The surface this antibody Fv covers is a patch of helix and strand on HPr, a phosphocarrier protein from Bacillota. The helices offer methionine, phenylalanine and valine side chains, and beside them runs a strand with accessible backbone.

Target sequence: MVKRNIVLGNVANVQEFNRICGHMDFDVDLAQGKYLVDAKSIMGIFSLDMEKPLELCANTNDEALIDEKFKAFIQ

Starting design: VH: EVQLVQSGAEVKKPGSSVKVSCKASGGTISNYLISWVRQAPGQGLEWMGGIIPIIDTTNYAQKFQGRVTITADESTSTAYMELSSLRSEDTAVYYCARSTSSGLLVLASWGQGTLVTVSS VL: NFMLTQPHSVSESPGKTVTISCTRSSGSIERKGVYWYQQRPGSAPTTVIYRNDERPSGVPDRFSGSIDSSSNSASLTISGLKTEDEADYYCQSIDYSLDTIVFGGGTKLTVL

This is the structural model for those sequences.
Amino acid sequence: MVKRNIVLGNVANVQEFNRICGHMDFDVDLAQGKYLVDAKSIMGIFSLDMEKPLELCANTNDEALIDEKFKAFIQ
Amino acid sequence: EVQLVQSGAEVKKPGSSVKVSCKASGGTISNYLISWVRQAPGQGLEWMGGIIPIIDTTNYAQKFQGRVTITADESTSTAYMELSSLRSEDTAVYYCARSTSSGLLVLASWGQGTLVTVSS
Amino acid sequence: NFMLTQPHSVSESPGKTVTISCTRSSGSIERKGVYWYQQRPGSAPTTVIYRNDERPSGVPDRFSGSIDSSSNSASLTISGLKTEDEADYYCQSIDYSLDTIVFGGGTKLTVL
Repeated sequence: MVKRNIVLGNVANVQEFNRICGHMDFDVDLAQGKYLVDAKSIMGIFSLDMEKPLELCANTNDEALIDEKFKAFIQ
Repeated sequence: EVQLVQSGAEVKKPGSSVKVSCKASGGTISNYLISWVRQAPGQGLEWMGGIIPIIDTTNYAQKFQGRVTITADESTSTAYMELSSLRSEDTAVYYCARSTSSGLLVLASWGQGTLVTVSS
Repeated sequence: NFMLTQPHSVSESPGKTVTISCTRSSGSIERKGVYWYQQRPGSAPTTVIYRNDERPSGVPDRFSGSIDSSSNSASLTISGLKTEDEADYYCQSIDYSLDTIVFGGGTKLTVL
């Protein structure tokens, strides 16, 4: 499991983030406090507070892939 | 606070279509999930679908896929739901509901409801 | 694609405590966000619990929500029951695979 702190901030970033998640062959979740949602679901992403930090939880061991693909959002 | 005002009651014949409007005042619809929920007499709530207008994304419950069309006009802050091929079991009160900025999945503000009666 | 199952009706005396269950048929209910709505006759629903256990402003603290992962269910608990609590109650969750909202079948609460 690869975990990273991210910020999305606006609708354009949400759309791009969700598109990237849709191309991953593994589960990608977003955590915020006690909430955990499927990042491949646009409604899932919109259930969270976009202006605050989120935790990306990727079900993979490939840290380099995550750092490359999600670079624009990682804090 | 946002107020949602829906169009008036309608009586329809089987096989026809109905289009219900939902106008927001005191707020906008663009950055929110606008949901349509129906309730047949004596029955529970049934989510039909919803739209997030700014990204033009619609989702429909499988039961209504192919019969329901949900649209929005951001310039007038108005959402629409059109249900086609009406049958008697479509007789229900149809509600629109808007989410909040802190919770896009809560149905926080509800319209007054629109009774649609389908009879011969 | 799942169902939320609620009891059809529950009843309890004023001053007592009632719990309304909402059981998810497949997939984990844990951390998915469950919402609770109260609907009085002739009125649109109102929110009483959002995101499992959070109360909107104006909702009395005798309303509480919880999740039980072992039974894959959510619960709405109303303590100190009042006659004004008599209403229909609906749970809601999200099907993230279909991007859809799912309601439970509803529970009629009678206070007698």

Binder residues carry HC or LC, for heavy or light chain, and all others are the target's. Numbering is sequential along each chain. Every effect described comes from a model's rating of a predicted interface, so structures and outcomes alike are computed, not measured.

## Variant 1: LC 51 and 96

We begin by changing LC arginine 51 to lysine and LC tyrosine 96 to threonine. The arginine lies against Tyr35, and the tyrosine against Ser41, Met43 and Gly44.

The variant ranks about the same, so the start remains our working design. The lysine keeps a backbone hydrogen bond to Tyr35, and the threonine's backbone forms one to Ser41, perhaps offsetting lost packing.

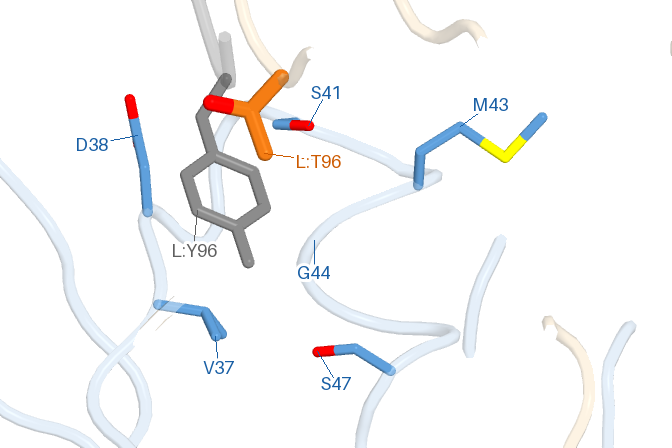
LC tyrosine 96 to threonine near Ser41, Met43 and Gly44, with the old side chain gray, the new one orange and target residues blue. Dashes in these pictures mark polar contacts in a single prediction; the text counts only contacts that most of the models share.

## Variant 2: HC 52 and 105

Next come HC isoleucine 52 to proline and HC leucine 105 to phenylalanine. The isoleucine touches Phe46, the leucine Met43 and Ser47.

This pair ranks far worse and is dropped. The model cannot place the binder reliably, so contacts offer no explanation. Proline may distort its loop, or phenylalanine may not fit.

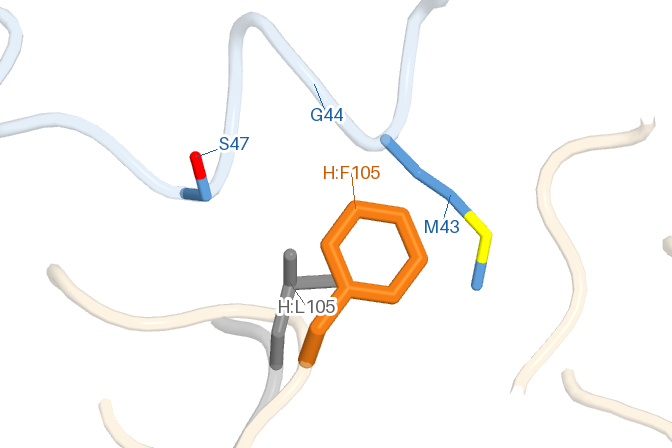
HC leucine 105 to phenylalanine, superimposed on the earlier design's pose, near Met43, Gly44 and Ser47.

## Variant 3: LC 100

Changing LC threonine 100 to isoleucine alters a residue that only grazes Met43.

Predicted binding is essentially unchanged, and threonine stays. Isoleucine also just brushes Met43, probably too peripheral for its hydrophobicity to matter.

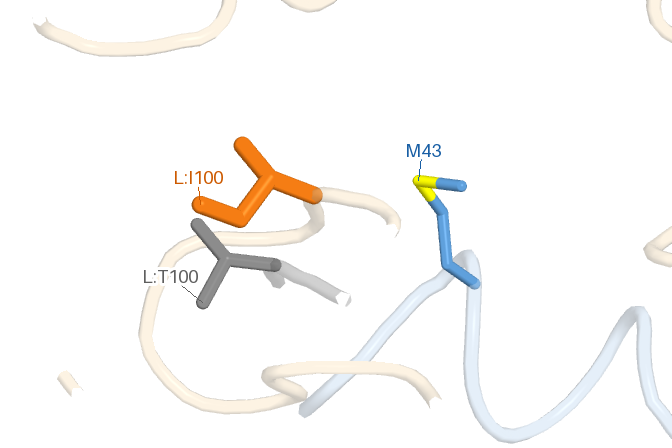
LC threonine 100 to isoleucine, beside Met43.

## Variant 4: HC 52 and LC 94

Now take HC isoleucine 52 to valine and LC isoleucine 94 to leucine. The first rests on Phe46, while the second has no consistent partner on the target.

The result ranks better and becomes the working design. HC Val52 touches both Val11 and Phe46, and LC Leu94 reaches Met43. HC Leu104 also gains a backbone-to-backbone hydrogen bond with Phe46. A closer hydrophobic fit seems likely, though we cannot credit either replacement alone.

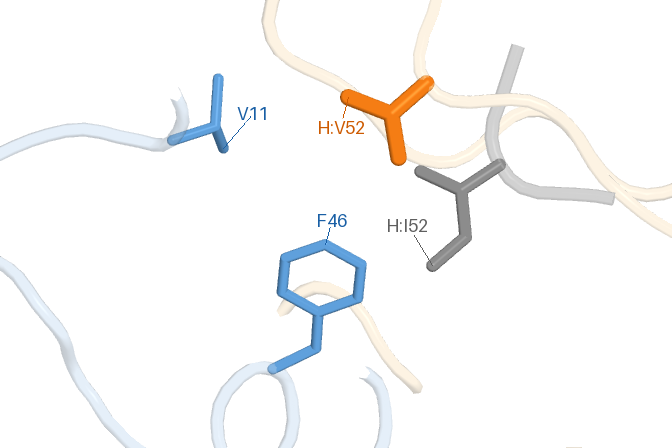
HC isoleucine 52 to valine, with Val11 and Phe46.

## Variant 5: LC 96

Here the replacement is LC tyrosine 96 to glutamate. At this point the ring contacts Val37, Asp38, Ser41 and Gly44.

This is a far better predicted binder, and we carry it forward. Glutamate still touches Val37, Asp38 and Ser41, and hydrogen-bonds to the Asp38 backbone. Elsewhere, HC Ser102, LC Lys32 and LC Asp99 gain bonds to the backbones of Met50, Leu36 and Met43, respectively. Glutamate and aspartate share a negative charge, so the likely benefit lies in a carboxylate accepting a main-chain hydrogen bond and helping neighbouring loops settle.

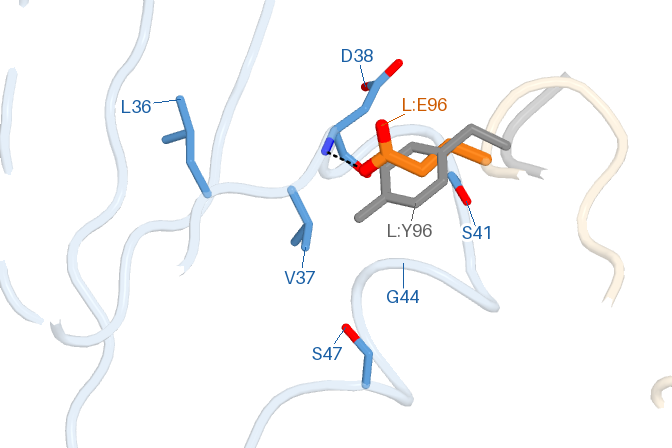
LC tyrosine 96 to glutamate, near Val37, Asp38 and Ser41.

## Variant 6: HC 105

Consider HC leucine 105 to histidine. This leucine, in the third heavy-chain loop, sits among Met43, Phe46 and Ser47.

The replacement is predicted to destabilize the complex greatly, so leucine stays. Histidine makes no lasting target contact, and HC Val52 loses Val11. A polar ring probably suits this largely hydrophobic spot poorly.

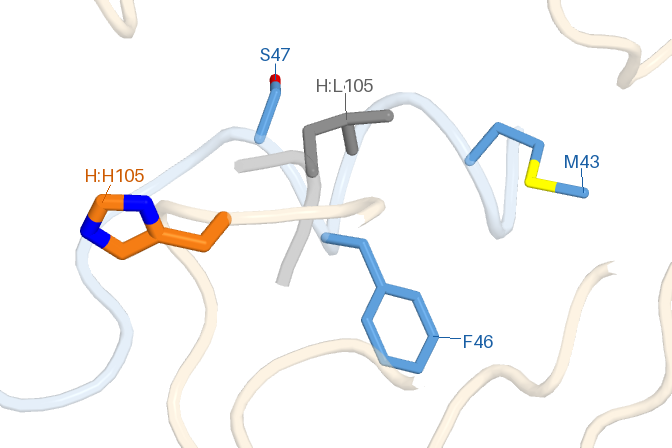
HC leucine 105 to histidine, with Met43, Phe46 and Ser47.

## Variant 7: LC 94 and 96

We change LC leucine 94 to tryptophan and LC glutamate 96 to methionine. The leucine touches Met43, and the glutamate holds the Asp38 backbone.

The variant ranks worse and is set aside. Tryptophan spreads across Val37, Met43, Gly44 and Ser47, but methionine merely touches Asp38, and the first light-chain loop loses its hydrogen bonds to Leu36. Extra packing apparently does not repay the lost bonds.

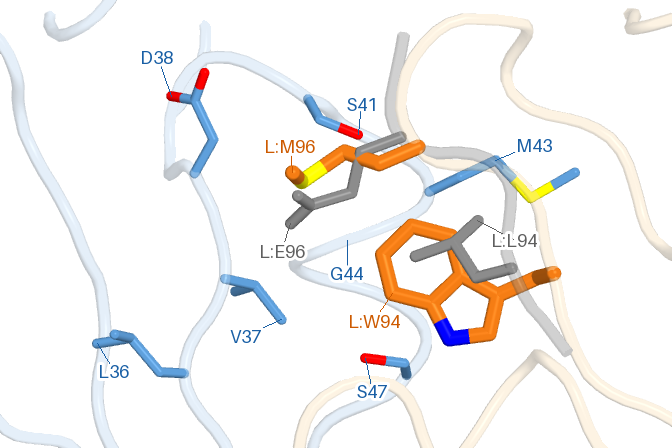
LC leucine 94 to tryptophan and LC glutamate 96 to methionine, near Val37, Asp38 and Met43.

## Variant 8: LC 32 and 99

This variant combines LC lysine 32 to tryptophan with LC aspartate 99 to phenylalanine. The lysine hydrogen-bonds to the Leu36 backbone, the aspartate to Ser41 and the Met43 backbone.

It is predicted to bind far worse, and we keep neither. Tryptophan meets Gly44 and phenylalanine lies against Ser41 and Met43, but those hydrogen bonds vanish. HC Leu33 and HC Trp47 also lose Met43, suggesting that the added bulk shifts the binder.

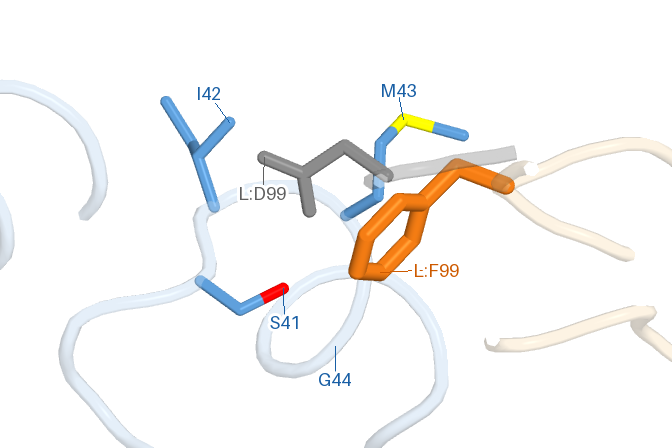
LC aspartate 99 to phenylalanine, near Ser41 and Met43.

## Variant 9: HC 105 and LC 33

Now HC leucine 105 to histidine is paired with LC glycine 33 to tryptophan. The leucine contacts Met43, Phe46 and Ser47, while the glycine scarcely reaches Tyr35.

The pair ranks far worse and is discarded. Tryptophan finds Tyr35, Val37, Ser47 and Leu48, yet histidine again disengages, and HC Leu104 loses its bond to Phe46. Given variant 6, histidine alone could account for the drop.

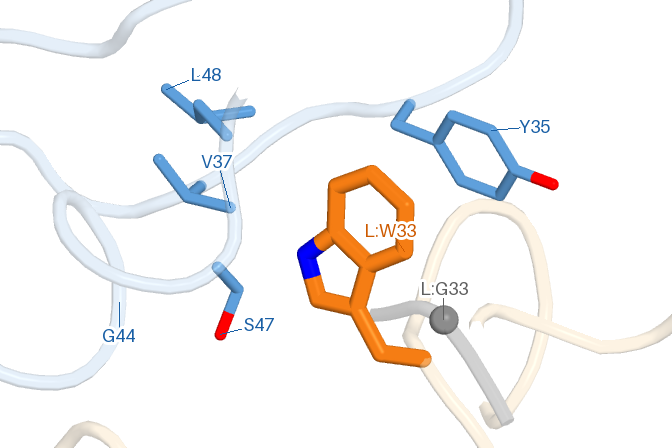
LC glycine 33 to tryptophan, with Tyr35, Val37, Ser47 and Leu48.

## Variant 10: HC 107 and LC 34

The replacements here are HC leucine 107 to methionine and LC valine 34 to alanine. Neither original residue consistently touches the target.

The variant is predicted to bind better and becomes our working design. The new residues make no steady contact either, but LC Glu30 now lies against Lys34 and LC Leu94 against Gly44. The effect is presumably indirect, perhaps through loop positioning, and could come from either replacement.

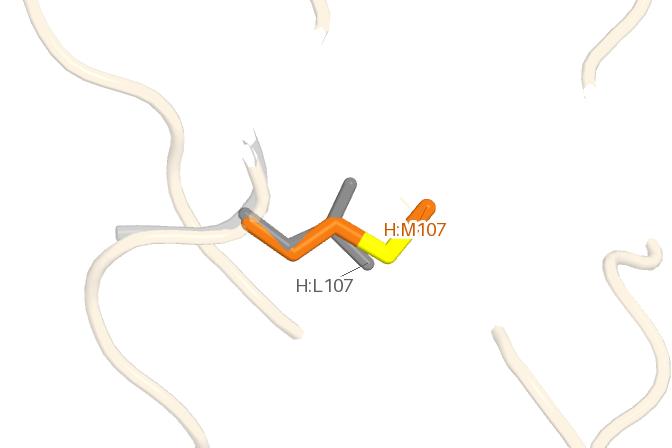
HC leucine 107 to methionine, with no target residue close enough to draw.

## Variant 11: HC 55 and LC 35

We turn to HC isoleucine 55 to asparagine and LC tyrosine 35 to leucine. The isoleucine touches Val11 and Gln15, bonding to the latter through its backbone, and the tyrosine skims Ser47.

This is a far poorer predicted binder, so the working design stands. Asparagine hydrogen-bonds to Gln15 but gives up Val11, and the leucine has no stable target contact. Lost hydrophobic cover may be responsible, as may lost structural support from the tyrosine.

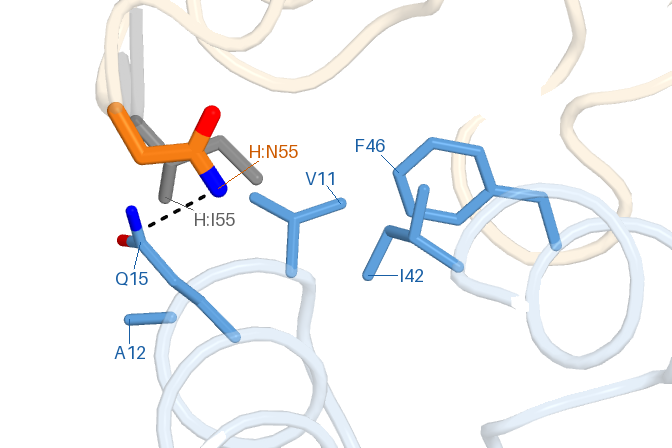
HC isoleucine 55 to asparagine, near Val11 and Gln15.

## Variant 12: HC 55 and 101

Next are HC isoleucine 55 to tryptophan and HC serine 101 to histidine. The isoleucine sits on Val11 and Gln15, and the serine lightly brushes Met50 and Glu51.

Together they rank far worse and are left behind. Tryptophan bonds to the Val11 backbone and extends to Val14, Ile42 and Phe46, while histidine bonds to Glu51. However, HC Val52, HC Thr57 and HC Asn59 all lose contacts, so the large ring may displace its own loop.

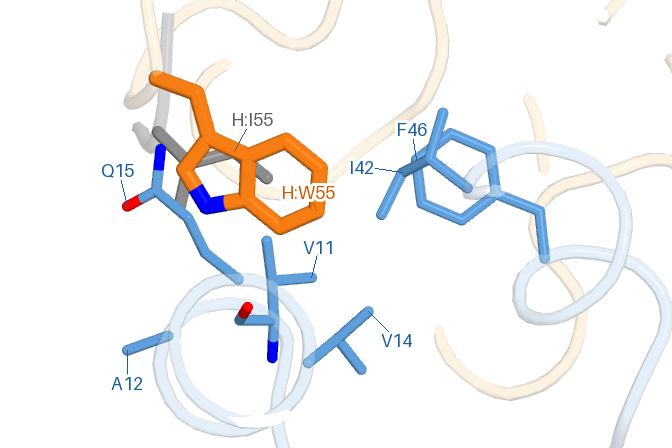
HC isoleucine 55 to tryptophan, with Val11, Val14, Gln15, Ile42 and Phe46.

## Variant 13: LC 31

Take LC arginine 31 to methionine. The arginine leans on Leu36, and their backbones share a hydrogen bond.

The ranking hardly moves, and arginine is retained. Methionine preserves both interactions, which suggests that backbone pairing matters more here than charge.

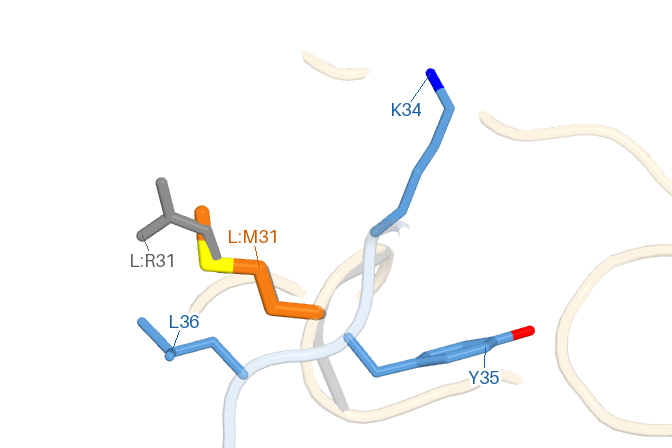
LC arginine 31 to methionine, beside Lys34, Tyr35 and Leu36.

## Variant 14: HC 52 and 104

We now change HC valine 52 to isoleucine and HC leucine 104 to arginine. The valine touches Val11 and Phe46. The leucine touches Phe46 and Met50 and pairs with the Phe46 backbone.

The variant is predicted to bind far worse and is not kept. Isoleucine loses Val11, and arginine keeps the packing without the backbone bond. A charge among hydrophobic residues may be costly, but undoing part of variant 4 could contribute too.

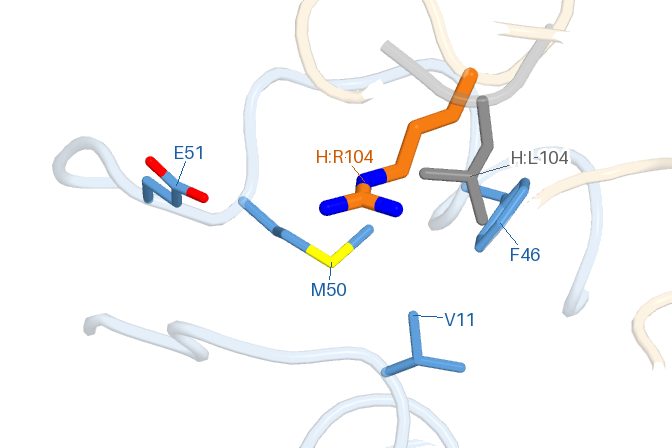
HC leucine 104 to arginine, near Phe46, Met50 and Glu51.

## Variant 15: LC 99

With LC aspartate 99 to glycine, we alter a residue that touches and hydrogen-bonds to both Ser41 and Met43.

It ranks about level with the working design, which keeps aspartate. Glycine hardly reaches Met43, but the LC Glu96 backbone picks up a bond to Ser41, possibly compensating.

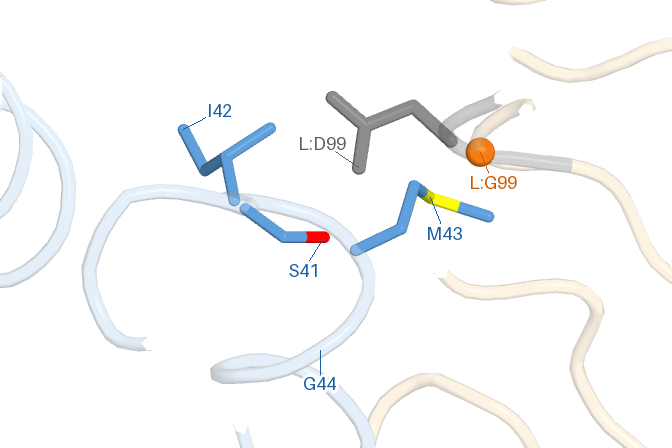
LC aspartate 99 to glycine, near Ser41 and Met43.

## Variant 16: HC 104 and LC 94

Here we have HC leucine 104 to isoleucine and LC leucine 94 to glycine. The former contacts Phe46 and Met50, the latter Met43 and Gly44.

The pair is predicted to destabilize the complex greatly and is dropped. Isoleucine touches Val11 and Phe46 but loses Met50 and the backbone bond to Phe46, while glycine loses hold of the target. Branching near the backbone, a gap over Met43, or both could explain it.

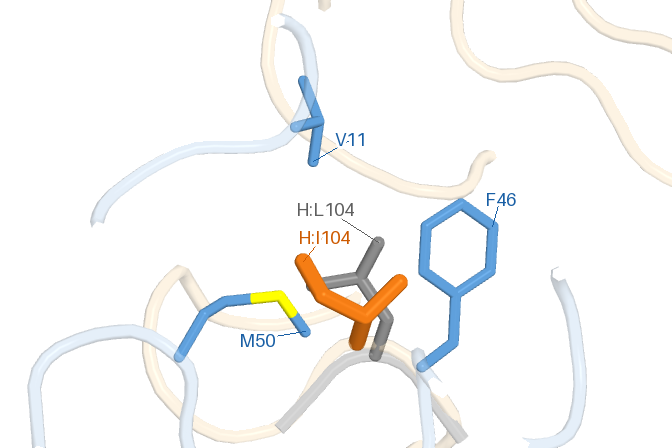
HC leucine 104 to isoleucine, with Val11, Phe46 and Met50.

## What the predictions favor

The best design is variant 10, which ranks far better than the start. It carries HC Val52, HC Met107, LC Ala34, LC Leu94 and LC Glu96.

Final design: VH: EVQLVQSGAEVKKPGSSVKVSCKASGGTISNYLISWVRQAPGQGLEWMGGIVPIIDTTNYAQKFQGRVTITADESTSTAYMELSSLRSEDTAVYYCARSTSSGLLVMASWGQGTLVTVSS VL: NFMLTQPHSVSESPGKTVTISCTRSSGSIERKGAYWYQQRPGSAPTTVIYRNDERPSGVPDRFSGSIDSSSNSASLTISGLKTEDEADYYCQSLDESLDTIVFGGGTKLTVL

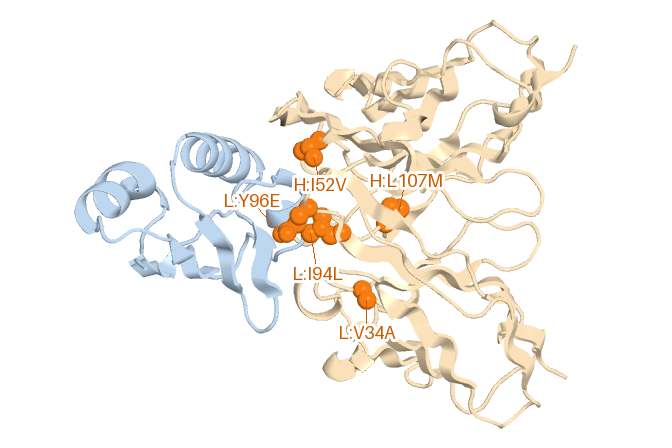
The final complex, target pale blue and binder pale orange, with side chains that differ from the start as orange spheres.

Over the helices, the predictions favor medium-sized aliphatic side chains. HC Val52 and HC Ile55 cover Val11, HC Leu104 and HC Leu105 meet Phe46, and HC Leu105 and LC Leu94 cover Met43. The evidence is cleanest for HC Leu105, since the others change only in pairs.

Along the strand, they favor hydrogen bonds to the target's backbone, above all from LC Glu96 to Asp38, accompanied by LC Arg31 and LC Lys32 at Leu36. Behind the interface, HC Met107 and LC Ala34 are favored together. There is some freedom at LC 31, 99 and 100, where methionine, glycine and isoleucine, respectively, make little difference.

The predictions argue against histidine at HC 105, and against combinations that put polar residues on the hydrophobic patch or strip away its cover. Every variant introducing tryptophan or phenylalanine also ranks lower, although each carries another replacement. This target appears to want a snug hydrophobic fit that leaves the backbone hydrogen bonds to Leu36, Asp38 and Phe46 intact.